Client: The target is a D-isomer specific 2-hydroxyacid dehydrogenase catalytic domain-containing protein from Actinomycetota, possibly just one domain of it. The site spans a strand and the neighboring helices and loops.

The target sequence is: MSVVAYAPDLIDRSKLSAAAPELRFVNRPGDLAAAAVGAELVVVDLARPGVLEVLAEVTAVARVIGFGSHVDRATLEQADAAGCEAMPRSQFFRSLGELLSP

The starting binder, a nanobody numbered sequentially along its chain, is: EVQLVESGGGLVQPGGSLRLSCAASGFTIDLYYMSWVRQAPGKGLEWIGRIGLMGKTEYNPSLKSLVTISRDNSKNTLYLQMNSLRAEDTATYYCARARARLASSGTIIYTMDYWGQGTTVTVSS

A model of the two together, with the target as the first chain:
């Protein structure tokens, strides 16, 4: 499965890489839409500045899963409204193998 | 393999209530949008409603007062509660798994990628 991710946290990146060794990281939210062309899945850390602003552009070209804090419902709801499949961090990382499996 | 199996259908009297179940296997139910759709004999598909990843529900406005969608993540099962049933509610009821994407119109489209075989509800005296 071709996966593109924006997740700057080093521990998060390590978990993502272990679950999907072919996964490609982008370094800026602004690079997501271009990198998403042809990707089967895009993964984003919704807590990072700039991510919410680009979501609609990315969801227009690819499936997007986003993770964020369970107490920041406004961010999760805003992502959902842009077509992102938004979920709390614990839900995402608990299910990482299933979500990123081919 | 992804499978969705509906159950709980049958014959019910007008004014009655019924709870349908949709048992999911091959995936974890709260990782996807889940929908209920029905098809009355000789009619097209009618969307009933959807439950999202965080548990938020949305309903067809014409059915909103008659139905409630819920799920039990520990059983990997989706439910449809129907009340005050009428003959016009006679249909085959399907559950479906869905994913979201943004259409060029700016509208979110929910594409249903796996469907169950359906369970038939007949409302009749």
């Amino acid at each position: 499965m071709s996966v593109v991710a924006y997740a700057p946290d080093l521990i998060d990146r390590s978990k993502l890489s272990a679950a999907a060794p072919e996964l490609r990281f982008v370094n800026r939210p602004g690079d997501l839409a271009a990198a998403a062309v042809g990707a089967e899945l895009v993964v984003v850390d919704l807590a990072r500045p700039g991510v919410l602003e680009v979501l609609a552009e990315v969801t227009a070209v690819a499936r997007v899963i986003g993770f964020g804090s369970h107490v920041d419902r406004a961010t999760l709801e805003q992502a959902d409204a842009a077509g992102c499949e938004a979920m709390p961090r614990s839900q995402f990382f608990r299910s990482l193998g299933e979500l990123l499996s081919p | 393999e992804v499978q969705l199996v509906e159950s709980g259908g049958g014959l019910v009297q007008p004014g009655g209530s019924l709870r349908l179940s949709c048992a999911a296997s091959g995936f974890t139910i709260d990782l996807y949008y889940m929908s209920w759709v029905r098809q009355a004999p000789g009619k097209g598909l009618e969307w009933i409603g959807r439950i999202g990843l965080m548990g938020k529900t949305e309903y067809n406005p014409s059915l909103k007062s008659l139905v409630t969608i819920s799920r039990d993540n520990s059983k990997n099962t989706l439910y449809l509660q129907m009340n005050s049933l009428r003959a016009e509610d006679t249909a085959t009821y399907y559950c479906a798994r869905a994913r979201a994407r943004l259409a060029s119109s700016g509208t979110i489209i929910y594409t249903m990628d796996y469907w169950g075989q359906g369970t038939t509800v007949t409302v009749s005296s």

Consultant: All three binder CDR loops meet the site, whose strand runs from target Glu85 to Pro88. The structures and outcomes here all come from computation, with nothing measured experimentally. Each variant carries substitutions in the binder and is compared with the baseline, the best design up to that point.

Client: What happens with Leu53 to Asn in CDR2 and Arg99 to Trp in CDR3?

Consultant: This variant is predicted to bind much more weakly. In the baseline, Leu53 rests on target Glu85 and Met87, and Arg99 lies against target Arg63. The variant has no reliable placement, and neither substitution can be blamed separately.

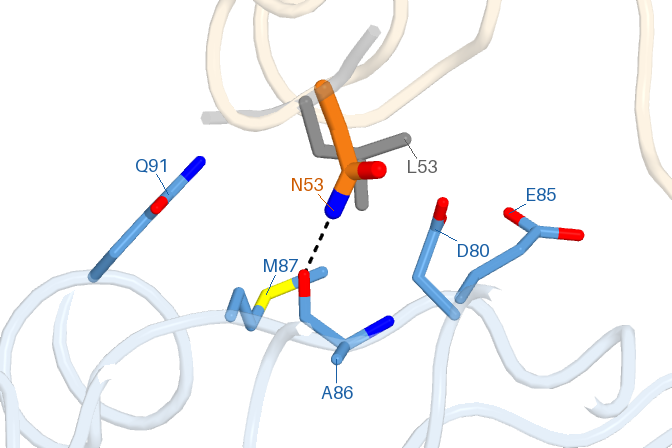
Leu53 to Asn near target Glu85 and Met87, with the old side chain gray, the new one orange and target residues blue. These views use one predicted model apiece and draw its polar contacts as dashes; the description keeps to bonds found in a majority of the models.

Client: What about Tyr33 to Leu in CDR1?

Consultant: It is predicted to bind much more weakly. Tyr33 hydrogen-bonds to target Asp80, which a leucine side chain cannot do. That loss is a plausible cause, although the variant's own contacts are uncertain.

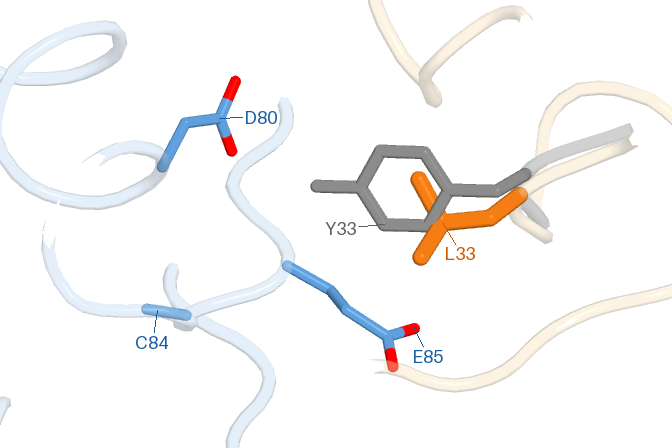
Tyr33 to Leu beside target Asp80, Cys84 and Glu85.

Client: And Leu53 to Pro, with Ser104 to Ile in CDR3?

Consultant: The pair is predicted to bind more weakly. Ser104 has no consistent target partner, whereas Leu53 covers the target strand. Proline might distort CDR2, but no dependable arrangement emerges to support that.

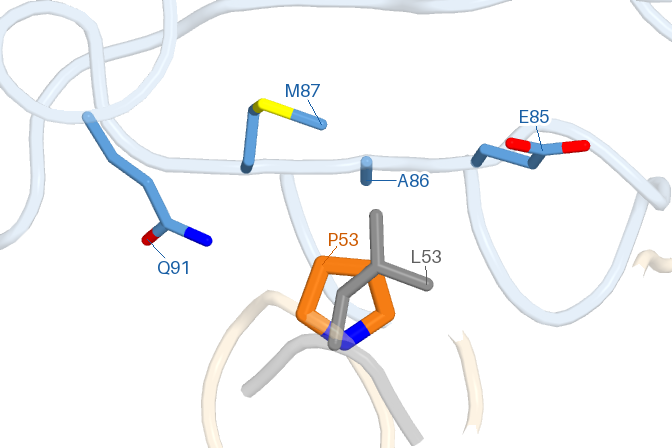
Leu53 to Pro near target Glu85, Ala86 and Met87.

Client: How does Leu53 to Tyr fare alongside Ile108 to Val in CDR3?

Consultant: That design is predicted to bind much more weakly. Both original residues make nonpolar contacts, Leu53 with the strand and Ile108 with target Ala81 and Gly83. Tyrosine may be too bulky, though where the new side chains settle is unclear.

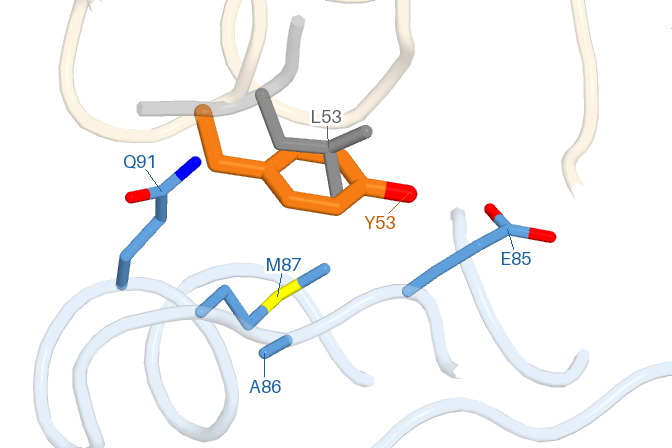
Leu53 to Tyr with target Glu85, Met87 and Gln91.

Client: What does Arg101 to Tyr do in CDR3?

Consultant: The nanobody is predicted to bind more weakly. Arg101 only grazes target Thr59, and the variant cannot be positioned with confidence, so the contacts leave this unexplained.

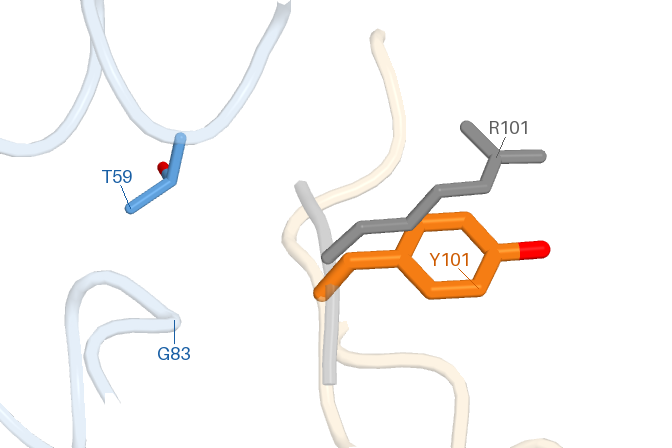
Arg101 to Tyr near target Thr59 and Gly83.

Client: And Leu53 to Ile?

Consultant: This variant is predicted to bind more tightly and becomes the baseline. Both side chains lie against target Glu85 and Met87. Isoleucine keeps leucine's size and nonpolar character but branches closer to the backbone, which may fit the strand's surface better.

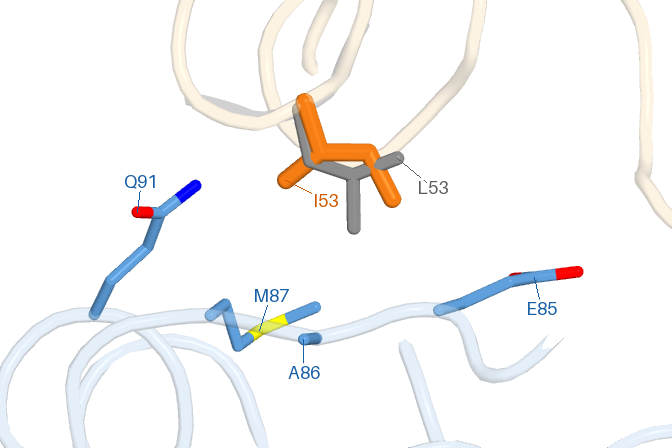
Leu53 to Ile beside target Glu85, Ala86 and Met87.

Client: What about Thr28 to Ala in CDR1, with Ile108 to Asn?

Consultant: The combination is predicted to bind much more weakly. Ala28 keeps the backbone hydrogen bond to target Glu98 but loses the one from threonine's hydroxyl. Asn108 trades nonpolar contact with target Ala81 and Gly83 for hydrogen bonds to the target backbone at Asp80 and Gly83. Either change could be costly.

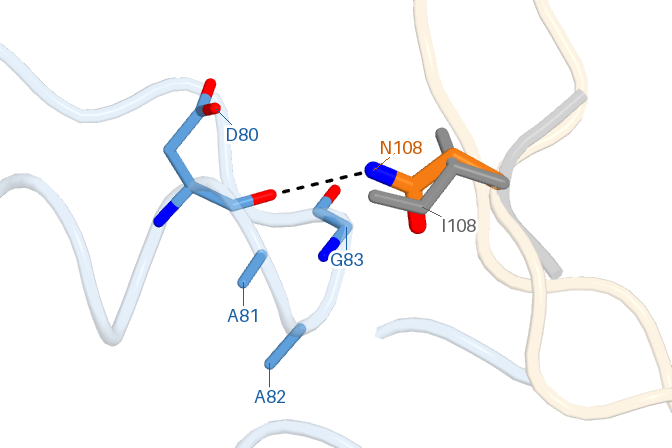
Ile108 to Asn near target Asp80, Ala81 and Gly83.

Client: How about Thr28 to Tyr alone?

Consultant: It is predicted to bind much more weakly. Again the side-chain hydrogen bond to target Glu98 disappears while the backbone one stays. A new salt bridge from binder Asp30 to target Arg94 does not compensate, suggesting that threonine's short reach places its hydroxyl particularly well.

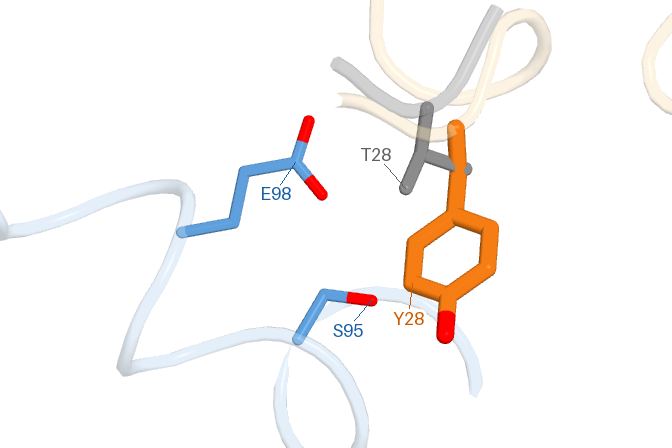
Thr28 to Tyr beside target Ser95 and Glu98.

Client: What follows from Tyr33 to Gln with Arg99 to Gly?

Consultant: This design is predicted to bind more weakly. Gln33 leans on target Glu85 instead of bonding to target Asp80, and Gly99 only brushes target Arg63 and Glu85. Elsewhere, binder Ala100 gains a backbone hydrogen bond to target Glu85 and binder Arg101 meets target Ala62, but binder Leu31 leaves target Met87. No single cause can be separated out.

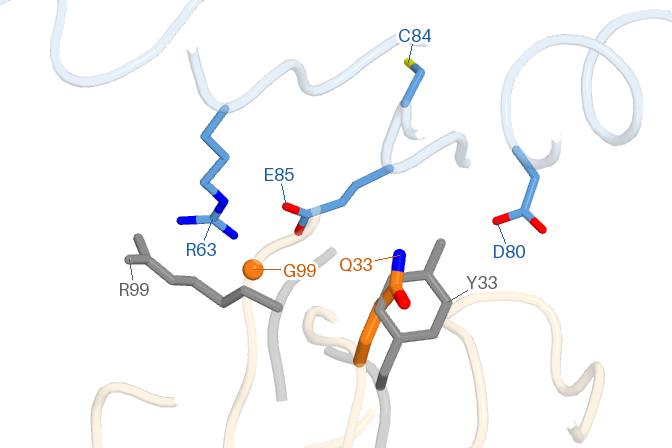
Tyr33 to Gln and Arg99 to Gly with target Arg63, Asp80 and Glu85.

Client: And Ile53 to Trp with Met54 to Leu, both in CDR2?

Consultant: The variant is predicted to bind much more weakly. Trp53 retains target Glu85 and Met87 as partners and adds Ala86, while Leu54 retains target Leu76 and adds Pro88. Touching more residues need not mean fitting better, and the large ring may sit awkwardly on the strand.

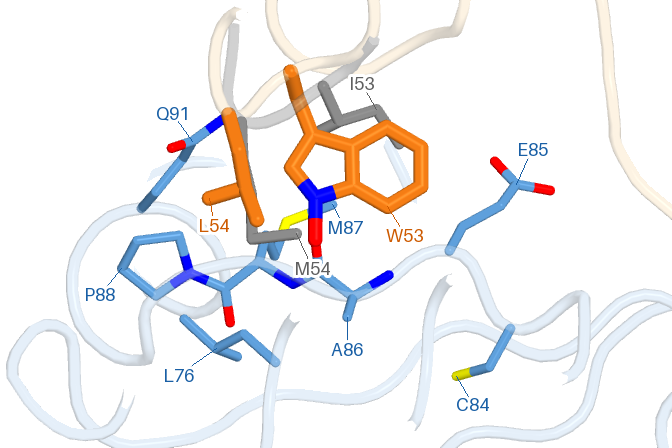
Ile53 to Trp and Met54 to Leu near target Leu76, Glu85, Met87 and Pro88.

Client: What about Phe27 to Tyr and Leu31 to His in CDR1?

Consultant: With both, the nanobody is predicted to bind much more weakly. Phe27 hardly reaches target Glu98, but Leu31 nestles among target Met87, Gln91, Ser95, Glu98 and Leu99. Polar histidine probably suits that partly greasy pocket poorly, though the variant's geometry is uncertain.

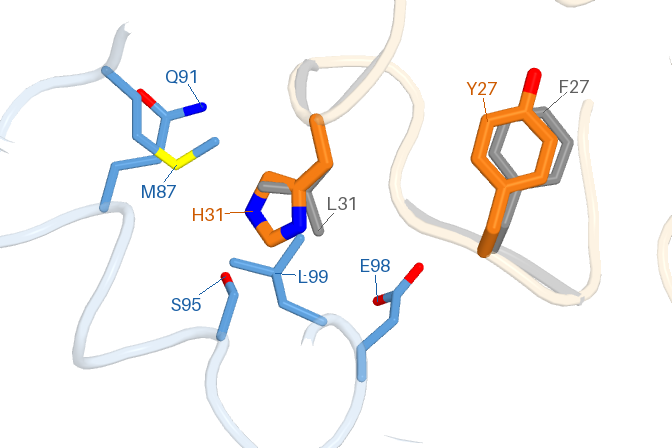
Leu31 to His and Phe27 to Tyr, overlaid on the baseline's pose, near target Met87, Glu98 and Leu99.

Client: And Thr28 to Arg with Leu31 to Asn?

Consultant: This pair is also predicted to bind much more weakly. It removes both the hydroxyl that bonds to target Glu98 and the nonpolar side chain in the adjoining pocket. Either loss could matter, and there is no trustworthy picture of the new contacts.

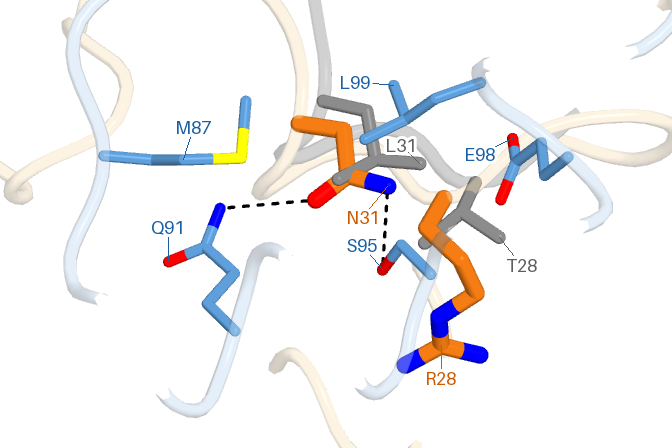
Leu31 to Asn and Thr28 to Arg beside target Met87, Ser95 and Glu98.

Client: How do Ala103 to Ser and Ile108 to Val fare in CDR3?

Consultant: The variant is predicted to bind more tightly, and both substitutions join the baseline. Position 103 has no lasting target contact before or after. The smaller Val108 stays on target Gly83 but gives up target Ala81. These contacts do not explain the gain or show which substitution supplies it.

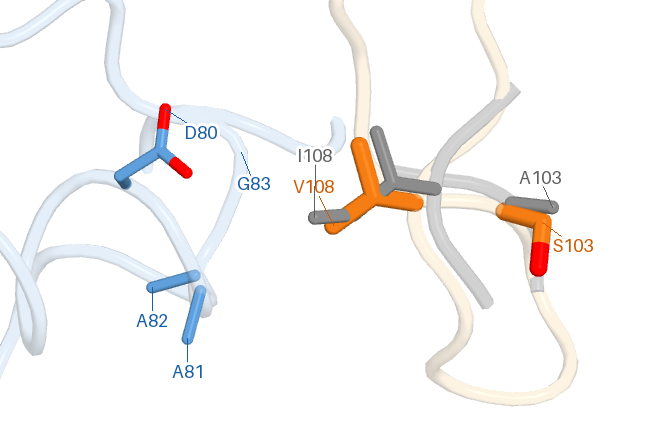
Ile108 to Val and Ala103 to Ser, shown with target Ala81 and Gly83.

Client: What does Ile53 to Val do?

Consultant: The design is predicted to bind much more weakly. Valine still reaches target Met87 but loses target Glu85. Since it branches like isoleucine and is just one carbon smaller, spanning both strand residues appears important.

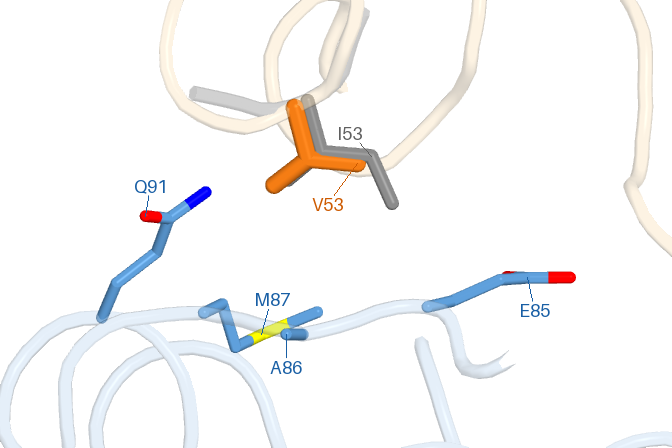
Ile53 to Val near target Glu85 and Met87.

Client: And Tyr32 to Lys in CDR1, with Ile53 to Met?

Consultant: That combination is predicted to bind much more weakly. Tyr32 only skims target Arg63 and Glu98, whereas Lys32 puts a positive charge near that arginine. Met53 keeps target Glu85 but loses target Met87, and binder Ala100 loses its backbone hydrogen bond to target Glu85. Repulsion and poorer strand coverage may both contribute.

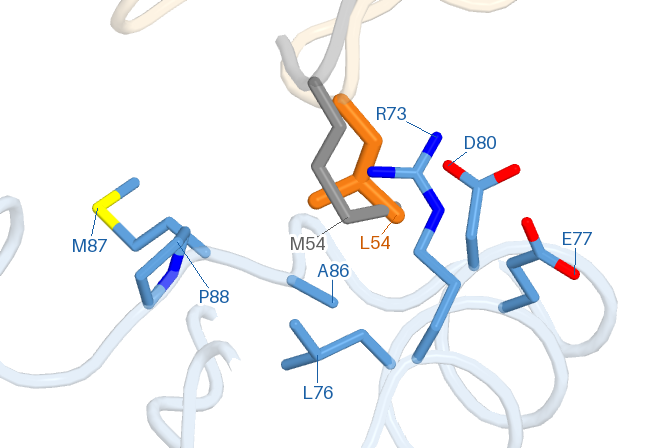
Met54 to Leu, the substitution considered next, near target Arg73, Leu76 and Glu77.

Client: What happens with Met54 to Leu and Arg99 to Leu?

Consultant: This variant is predicted to bind more tightly than the design with Ile53, Ser103 and Val108, and both substitutions are carried forward. It precedes the Lys32 and Met53 variant in the series and is that variant's baseline. Met54 touches only target Leu76, while Leu54 adds target Glu77 and a backbone hydrogen bond to target Arg73. Binder Leu99 keeps the contact with target Arg63 without arginine's like charge. Either change could account for the gain.

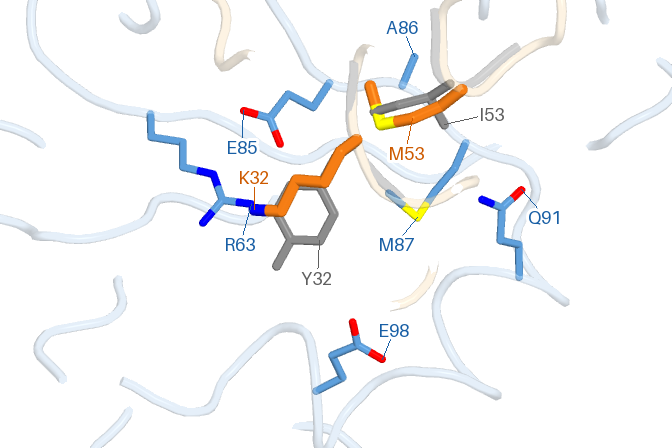
Ile53 to Met and Tyr32 to Lys, discussed above, near target Arg63, Glu85 and Met87.

Client: What about Leu54 to Ile?

Consultant: It is predicted to bind more weakly. Ile54 preserves the backbone hydrogen bond to target Arg73 and the contacts with target Leu76 and Glu77, and also presses against that arginine. No lost contact explains the result, though earlier branching may suit this helix less well.

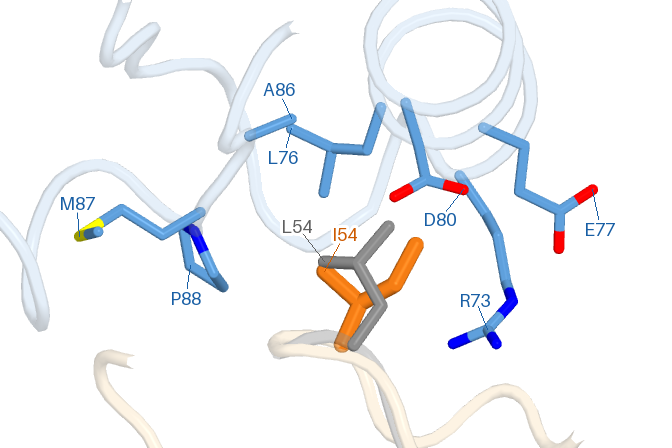
Leu54 to Ile beside target Arg73, Leu76 and Glu77.

Client: And Tyr32 to Glu with Tyr33 to Arg?

Consultant: The pair is predicted to bind much more weakly. Glu32 forms a salt bridge with target Arg63 but approaches the negative target Glu85. Arg33 replaces tyrosine's contacts with a salt bridge to target Asp80 and a hydrogen bond to the backbone of target Cys84. Meanwhile, binder Leu99, Ala100 and Arg101 lose their respective interactions with target Arg63, Glu85 and Ala60, so the new charge pairs seem to come at CDR3's expense.

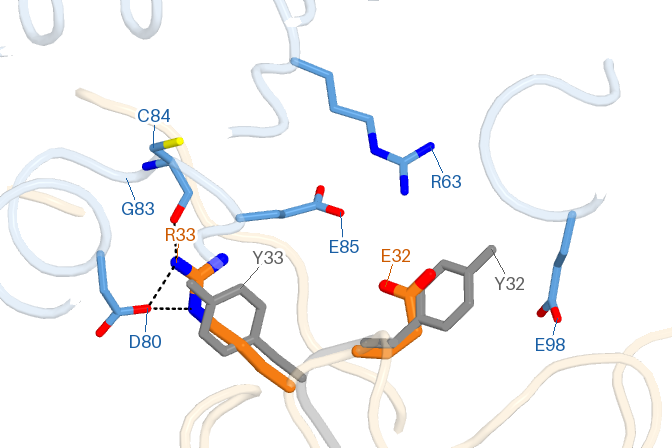
Tyr33 to Arg and Tyr32 to Glu with target Arg63, Asp80 and Glu85.

Client: How does Leu54 to Met fare with Leu99 to Thr?

Consultant: This variant is predicted to bind more weakly. Met54 falls back to touching target Leu76 alone. Thr99 keeps target Arg63 and adds target Glu85, but binder Ala100 and Leu102 slip off target Gly83 and Ala60, respectively. Losses in either loop could be responsible.

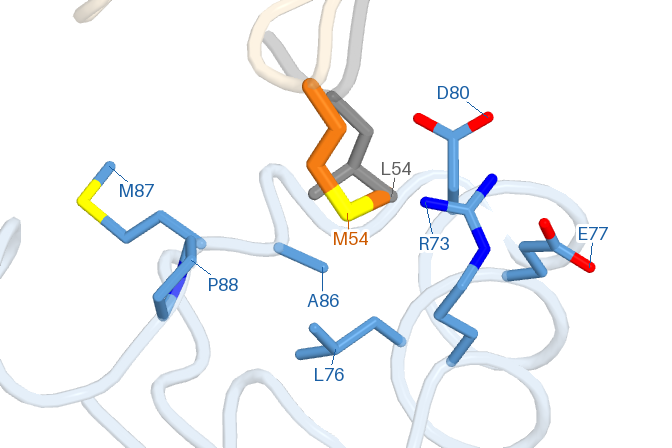
Leu54 to Met near target Arg73, Leu76 and Glu77.

Client: Which design comes out best overall?

Consultant: The one combining Leu53 to Ile, Met54 to Leu, Arg99 to Leu, Ala103 to Ser and Ile108 to Val. It is predicted to bind much more tightly than the start, with a confidently modelled interface.

Its sequence is: EVQLVESGGGLVQPGGSLRLSCAASGFTIDLYYMSWVRQAPGKGLEWIGRIGILGKTEYNPSLKSLVTISRDNSKNTLYLQMNSLRAEDTATYYCARALARLSSSGTVIYTMDYWGQGTTVTVSS

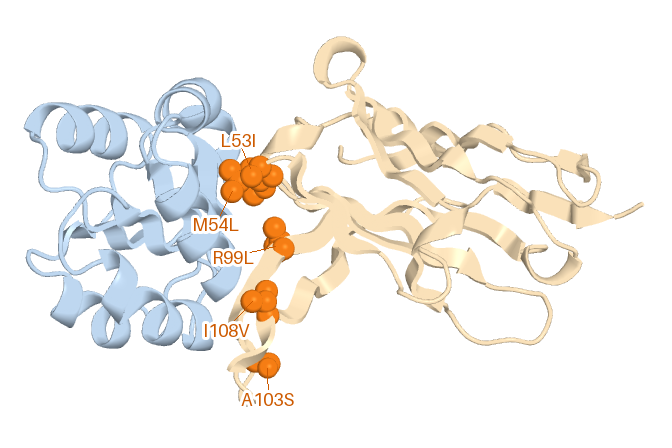
The whole final complex, with the target pale blue, the binder pale orange and side chains that differ from the start as orange spheres.

Client: So what does this target want from a binder?

Consultant: The predictions favor closely fitted aliphatic side chains among well-placed hydrogen bonds. In CDR1, that means the hydroxyls of Thr28 and Tyr33 for target Glu98 and Asp80, and Leu31 in the pocket by target Met87 and Leu99. In CDR2, it means Ile53 spanning target Glu85 and Met87, and Leu54 against target Leu76 and Glu77.

In CDR3, the favored design has uncharged Leu99 beside target Arg63 and compact Val108 on target Gly83, though neither is assessed alone. Binder Ala100 and Leu102 add backbone hydrogen bonds to target Glu85 and Thr59.

The predictions disfavor removing those CDR1 hydroxyls or shortening Ile53. Paired substitutions also argue against aromatic bulk at binder position 53, polar residues at 31 and charges at 32 and 33, even when they bring extra contacts or salt bridges.